# Mutating an antibody Fv against a Bacillota DUF2007 domain-containing protein

The surface covered by this antibody Fv lay mainly near the C-terminus of its target, a DUF2007 domain-containing protein from Bacillota. It was a helical patch of tyrosines and charged side chains, running into a short loop at the end of the chain.

Target sequence: MFLFNKEDVYIGYSLEELSKVREILEKEGIKYIYKVINHSDTSKSILGSFGTKMDYEKQYIVSVKKNDYEKAKYLTNSVLHP

Starting Fv: VH: QVQLQESGPGLVKPSETLSLTCTVSGFSASNSLVHWVRQAPGKGLEWLGVIYSKSIIHYNTPFTSRLTISVDTSKNQFSLKLSSVTAADTAVYYCARYSHEALAHWGQGTLVTVSS VL: EIVLTQSPDFQSVTPKEKVTITCRASQSVGNDLHWYQQKPDQSPKLLIKHATQSASGIPSRFSGSGSGTDFTLTINSLEAEDAATYYCQQMLYRPYTFGQGTKLEIK

Structure prediction before any mutation:
């Protein structure tokens, strides 16, 4: 049965937050993966005036194994909400 | 099957150190988040601190100078020491396991009375 | 420090009636708000986690709602065994504070 043995401990759009989460998990020896989801959607072209826009809103998701979820979630909250 | 049990002396003299242990079963102390909470007679719950492993320990701010929380993984035990106690430290002391994003398992609690 | 203020402090309630207890946080705690029941001479027992999710083995008459700063615990048909003190707790920001408690008694 175990197709997925991972749980999300961070979902957000901030590279700074992602960096804090990765740093604490690495410091504590907790293995994790992270994913970057690009929301490339031409219908979201907001300004266009300089060809600069937020076309590529990136969502960051950090996941850990189920057995590590409780501690990783605590640590993630602790660094994001000191 | 998950169990926590606090133990220690029920009476402590003012200015001395309160020492408690929390013996756990059904889970390993080496990979668990355990919190300490106390409740003065007739009063509400007060969070004291949390420990995960030997290196991650956080205390409630008023207690940072007096409180030591530790773990002995070989004995599956957590410990609490509170120094320089006064009557205001009289309370039932609980250890509780963080699980499923809340304090899901609590010990029975142990009353500590600070009195001459 | 986040202060959690419960209402009411005390309520005397007839069996089978609906009971509503509120918890108001001094700043947003998202949904990291939990409810505990404590009967006399017993340790607290987790009822609701994450504002709305029942803990294992909790009767369906208990439900939670809210997010941010305003939270509610509801007992939809009070039973005599529900006489207890109820506490909310936030676990987003240290220190992980509790509300002052709401004592329910049976009329």

None of these binders was made or assayed, so all structures and binding effects are computed predictions. Binder residues are labelled heavy or light, and numbering is sequential along each chain rather than by an antibody scheme. The parent is the best design at each point.

## 1. Light Tyr96Pro

Light Tyr96, in CDR-L3, rested against target Tyr74. With proline there, the design was predicted to bind worse, and the starting Fv remained the parent. No reliable pose emerged, but proline removes the aromatic ring and restricts the backbone, and either could have hurt.

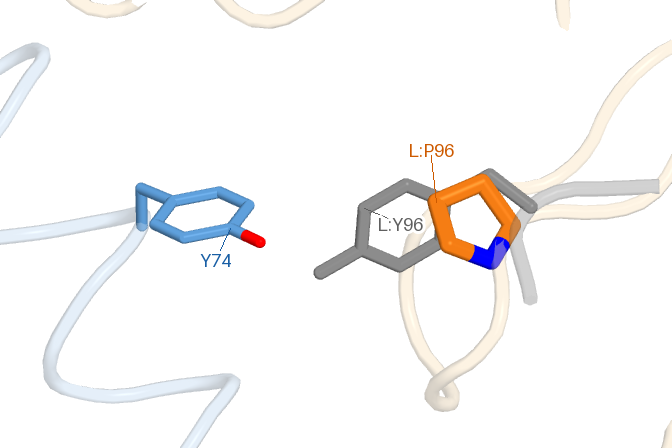
Light Tyr96Pro beside target Tyr74, with the old side chain in gray, the new one in orange and the target residue in blue. The close-ups each come from a single predicted structure, whose polar contacts are dashed; some don't hold up in repeat predictions, and the text doesn't count them.

## 2. Heavy Tyr52Lys

Heavy Tyr52, in CDR-H2, lay against target Lys71. The lysine design was predicted to bind far worse and was dropped. Its placement was uncertain, though trading a flat ring for a positive charge beside another lysine plausibly cost packing and added repulsion.

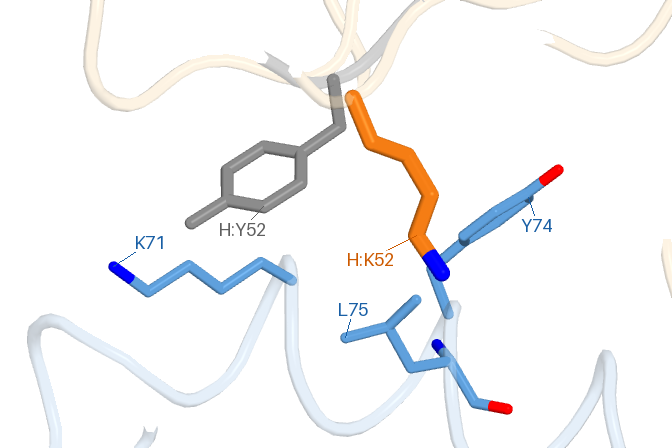
Heavy Tyr52Lys laid onto the parent's pose, with target Lys71, Tyr74 and Leu75.

## 3. Heavy Leu33Arg

In CDR-H1, heavy Leu33 made a nonpolar contact with target Tyr74. Predicted binding was far worse with arginine, so leucine stayed. The complex could not be modelled confidently, but a long, charged side chain may have fitted poorly against the ring and the nearby target lysines.

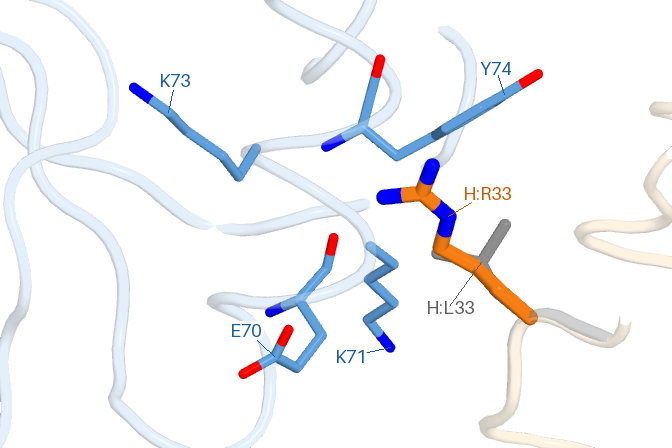
Heavy Leu33Arg laid onto the parent's pose, with target Glu70, Lys71, Lys73 and Tyr74.

## 4. Heavy Val50Phe

Heavy Val50, in CDR-H2, also sat against target Tyr74. Phenylalanine gave a design predicted to bind far worse, and it was not kept. No dependable contacts could be read, though a site suited to valine probably lacked room for a ring.

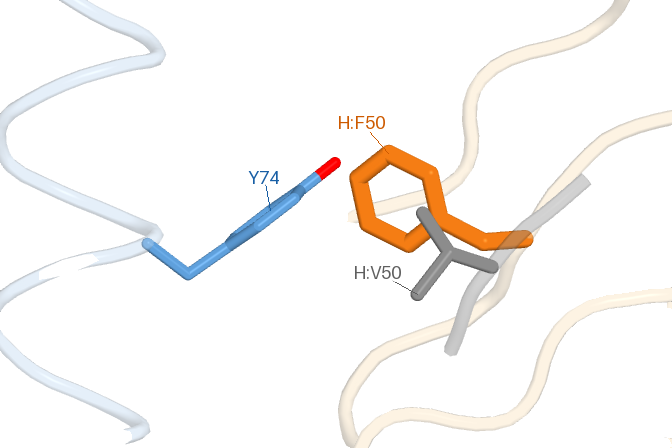
Heavy Val50Phe with target Tyr74.

## 5. Heavy His58Met

Heavy His58, in CDR-H2, only grazed target Tyr74 and Ser78. The methionine design was predicted to bind far worse, leaving the parent unchanged. Its pose was unresolved, and such light original contacts did not explain so large a loss. Histidine's flat shape or hydrogen-bonding ability may have mattered.

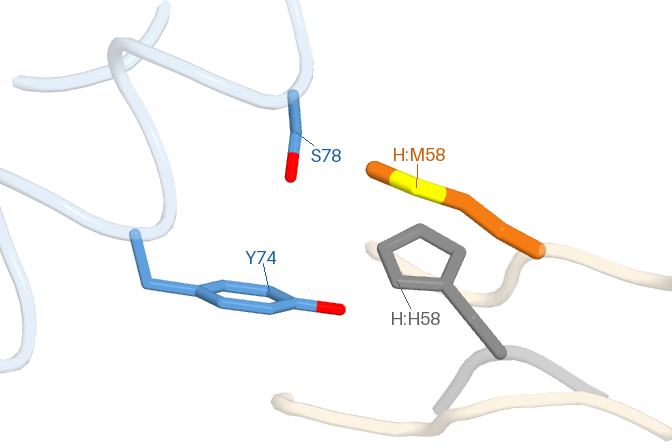
Heavy His58Met with target Tyr74 and Ser78.

## 6. Light Tyr93Leu

Light Tyr93, in CDR-L3, leaned on His81 in the target's terminal loop. With leucine, the Fv was predicted to bind far worse, so tyrosine stayed. There was no trustworthy pose, but a branched aliphatic group may have been a poor substitute for a ring against histidine.

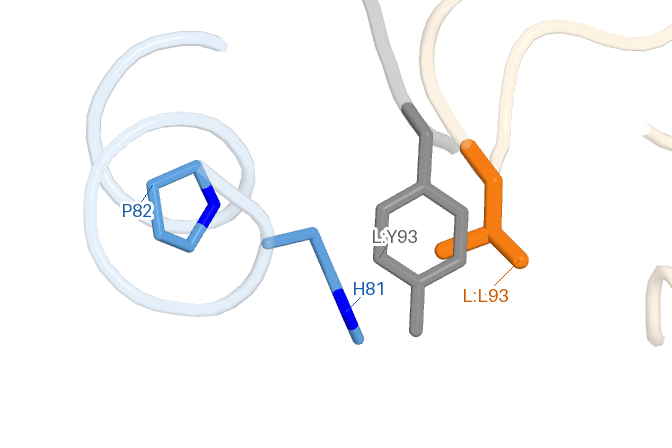
Light Tyr93Leu with target His81 and Pro82.

## 7. Heavy Glu101Arg

Heavy Glu101, in CDR-H3, lay against target Tyr69 and hydrogen-bonded to it, while its backbone bonded to target Glu70. The arginine design was predicted to bind better and became the parent.

Heavy Arg101 exchanged those contacts for packing against target Lys73, and heavy Ile56 gained a contact with target Tyr74. Since arginine and lysine are both positive, attraction between them could not explain the gain. A small shift in how the Fv sat may have contributed.

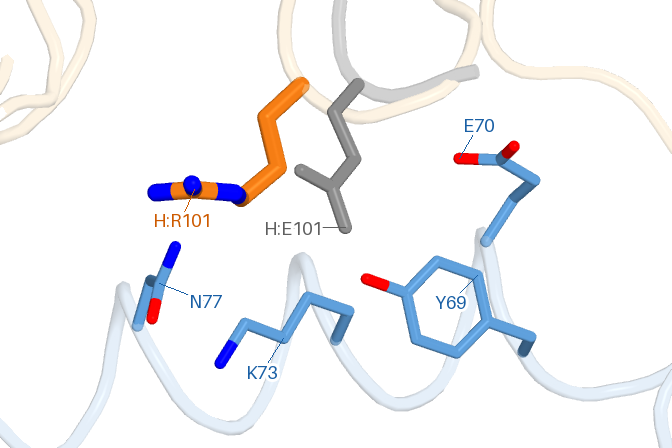
Heavy Glu101Arg with target Tyr69, Glu70, Lys73 and Asn77.

## 8. Light Tyr93Asn

Asparagine replaced the light Tyr93 ring that met target His81. This design was predicted to bind far worse and was set aside. The asparagine hydrogen-bonded to the backbone of target His81 and Pro82, apparently without making up for the lost packing. Together with the leucine result, that suggested a need for an aromatic face.

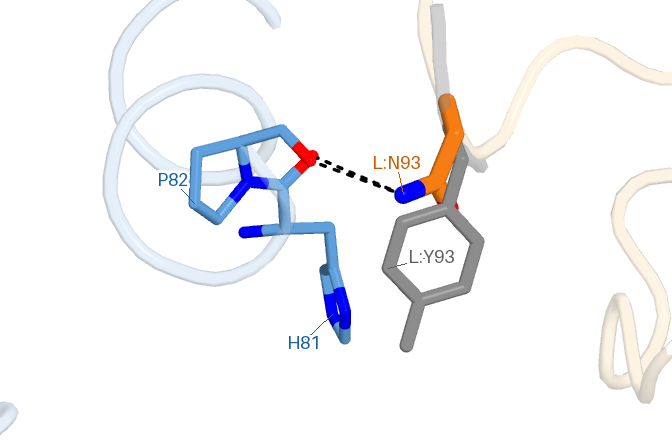
Light Tyr93Asn with target His81 and Pro82.

## 9. Light Met91Ser

Light Met91, in CDR-L3, had no consistent contact with the target. With serine, the design was predicted to bind better, and the mutation was carried forward alongside heavy Arg101.

The serine just brushed target Asn77, while heavy Tyr98 and light Tyr96 lost their packing against target Tyr74. Those changes did not account for the gain. Perhaps a smaller side chain eased crowding between the binder's loops.

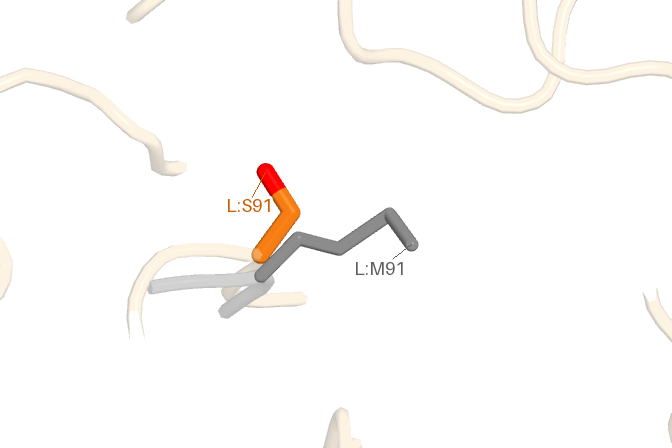
Light Met91Ser, with no target residue close enough to be drawn.

## 10. Heavy Arg101Glu

Heavy Arg101, which lay along target Lys73, was returned to glutamate. Predicted binding was about the same, and the parent kept arginine. The glutamate made only slight contact with target Glu70. Arginine's earlier advantage therefore seemed to depend on its surroundings, which now included light Ser91.

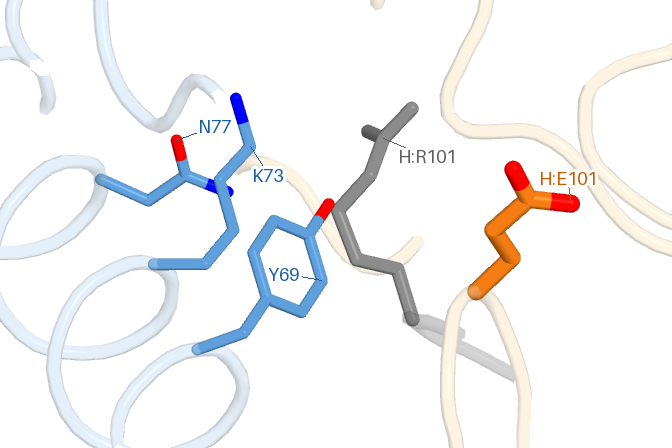
Heavy Arg101Glu with target Tyr69, Lys73 and Asn77.

## 11. Heavy Val50Phe

Heavy Val50 still touched target Tyr74 when phenylalanine was tried in the updated parent. The design was predicted to bind far worse and was discarded. Again it could not be placed reliably, and the same result in two backgrounds supported the idea of a tight space.

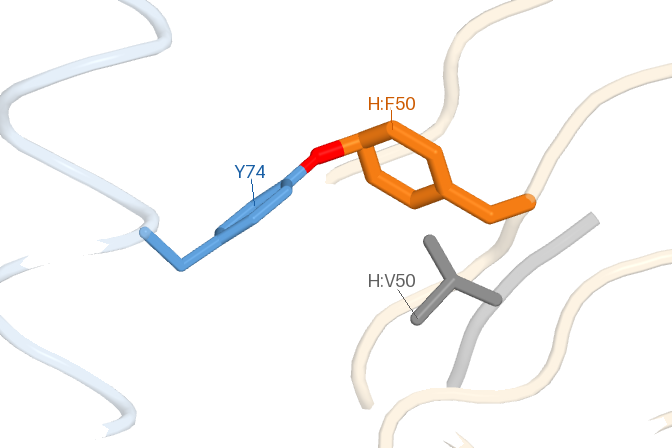
Heavy Val50Phe beside target Tyr74.

## 12. Heavy Leu33Tyr

In this parent, heavy Leu33 nestled against target Glu70 and Tyr74. The tyrosine design was predicted to bind worse, so leucine was retained.

Tyrosine kept those contacts, added packing against target Lys71 and hydrogen-bonded to that residue's backbone. However, heavy Asn31 lost its hydrogen bond to the backbone of target Asn67. The larger ring may have made its new contacts at the cost of displacing CDR-H1.

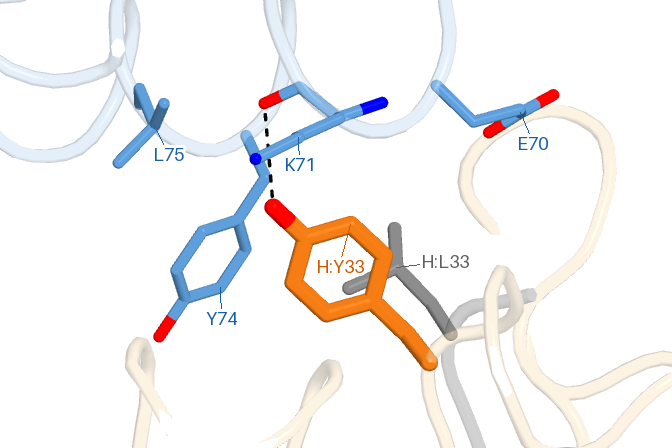
Heavy Leu33Tyr with target Glu70, Lys71, Tyr74 and Leu75.

## 13. Heavy Leu33Val

The same heavy Leu33, against target Glu70 and Tyr74, was changed to valine. Far worse binding was predicted, and the parent stood. The pose was uncertain, but valine may have been too short to reach its partners. With arginine and tyrosine also disfavored, both size and nonpolar character appeared to matter.

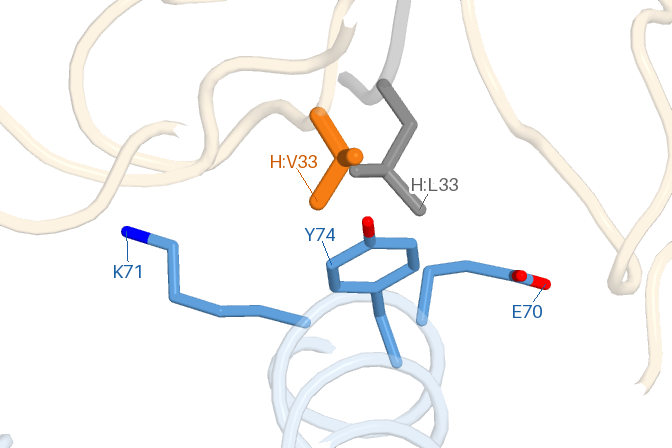
Heavy Leu33Val with target Glu70, Lys71 and Tyr74.

## 14. Light Ser91Leu

Light Ser91 had only a glancing contact with target Asn77. With leucine, the Fv was predicted to bind far worse, and serine stayed. No clear binding arrangement emerged. Serine had now outperformed both methionine and leucine, suggesting that bulky nonpolar groups fitted poorly here.

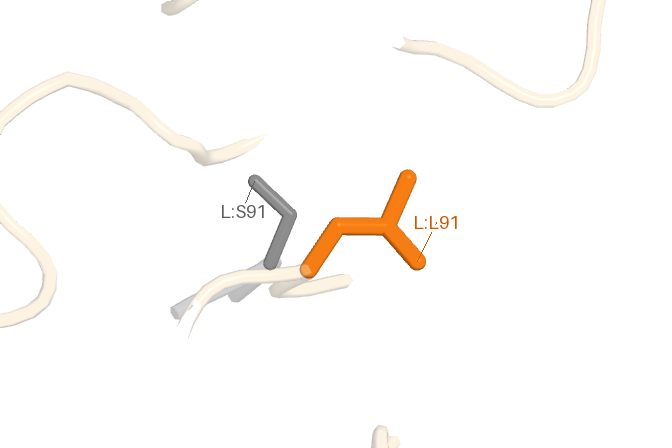
Light Ser91Leu, with no target residue near enough to show.

## 15. Light Arg94Met

Light Arg94, in CDR-L3, hydrogen-bonded to target Tyr74 and Ser78. The methionine design was predicted to bind far worse and was dropped. Its contacts could not be assigned with confidence. Methionine keeps much of arginine's length but has no side-chain hydrogen-bond donor, a likely reason for the loss.

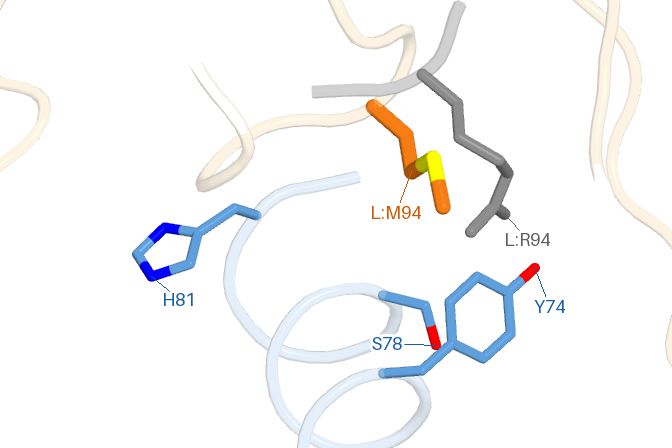
Light Arg94Met with target Tyr74, Ser78 and His81.

## 16. Heavy Tyr98Ser

Heavy Tyr98, in CDR-H3, only skimmed target Glu70. Serine gave a design predicted to bind better, and the mutation was kept.

The serine's contact with target Glu70 was also faint. Elsewhere, heavy Arg101 gained a hydrogen bond to target Tyr69, and heavy Ile56 lost its packing against target Lys71. The benefit was probably indirect, with removal of the ring letting CDR-H3 settle differently.

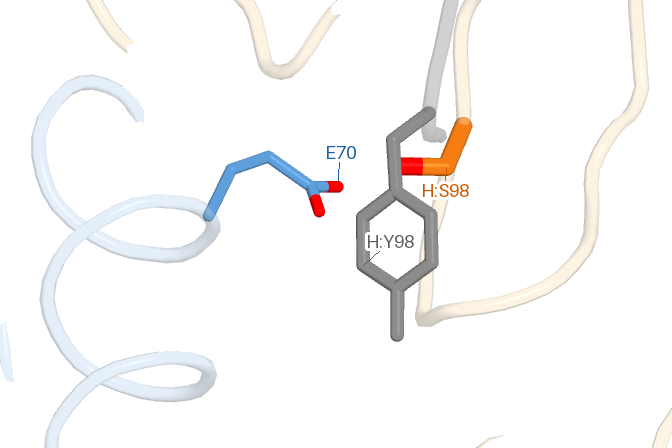
Heavy Tyr98Ser with target Glu70.

## The best design and what the target favored

Design 16 was the best overall. It carried heavy Tyr98Ser, heavy Glu101Arg and light Met91Ser, had a confidently modelled interface, and was predicted to bind far better than the starting Fv.

Final Fv: VH: QVQLQESGPGLVKPSETLSLTCTVSGFSASNSLVHWVRQAPGKGLEWLGVIYSKSIIHYNTPFTSRLTISVDTSKNQFSLKLSSVTAADTAVYYCARSSHRALAHWGQGTLVTVSS VL: EIVLTQSPDFQSVTPKEKVTITCRASQSVGNDLHWYQQKPDQSPKLLIKHATQSASGIPSRFSGSGSGTDFTLTINSLEAEDAATYYCQQSLYRPYTFGQGTKLEIK

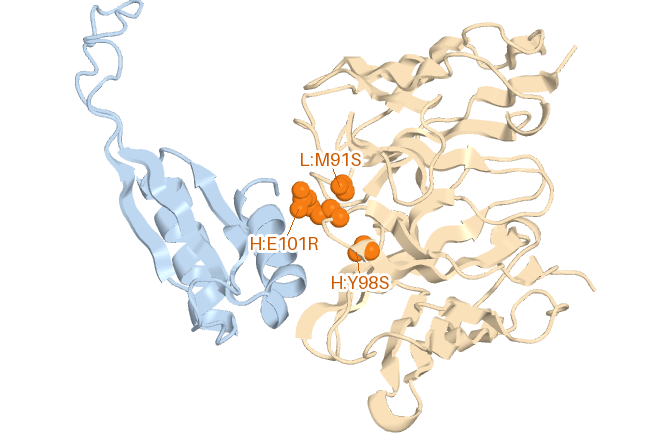
The whole final complex, with the target in pale blue, the binder in pale orange and side chains that differ from the start as orange spheres.

The modelled interface centered on target Tyr74, surrounded by heavy Leu33, Val50, Ile56 and His58, with the histidine also hydrogen-bonding to it. Heavy Tyr52 and Ser55 held target Lys71, heavy Asn31 bonded to the backbone of target Asn67, and heavy His100 engaged target Glu7, Tyr69 and Glu70. Light Leu92 and Tyr93 covered target His81, and light Arg94 bonded to target Ser78. Of these, heavy Asn31, Ser55, Ile56 and His100 and light Leu92 were never varied.

The predictions favored a mid-sized nonpolar side chain at heavy 33, a compact one at heavy 50 and histidine at heavy 58. They also favored aromatic rings at heavy 52 and light 93, and a long hydrogen-bond donor at light 94. Serine did best at light 91 and heavy 98, which hardly met the target, while heavy 101 accepted either arginine or glutamate once light Ser91 was present. The changes to avoid were positive charge at heavy 33 or 52, bulk at heavy 50 or light 91, proline at light 96, and giving up well-fitted packing merely to add hydrogen bonds.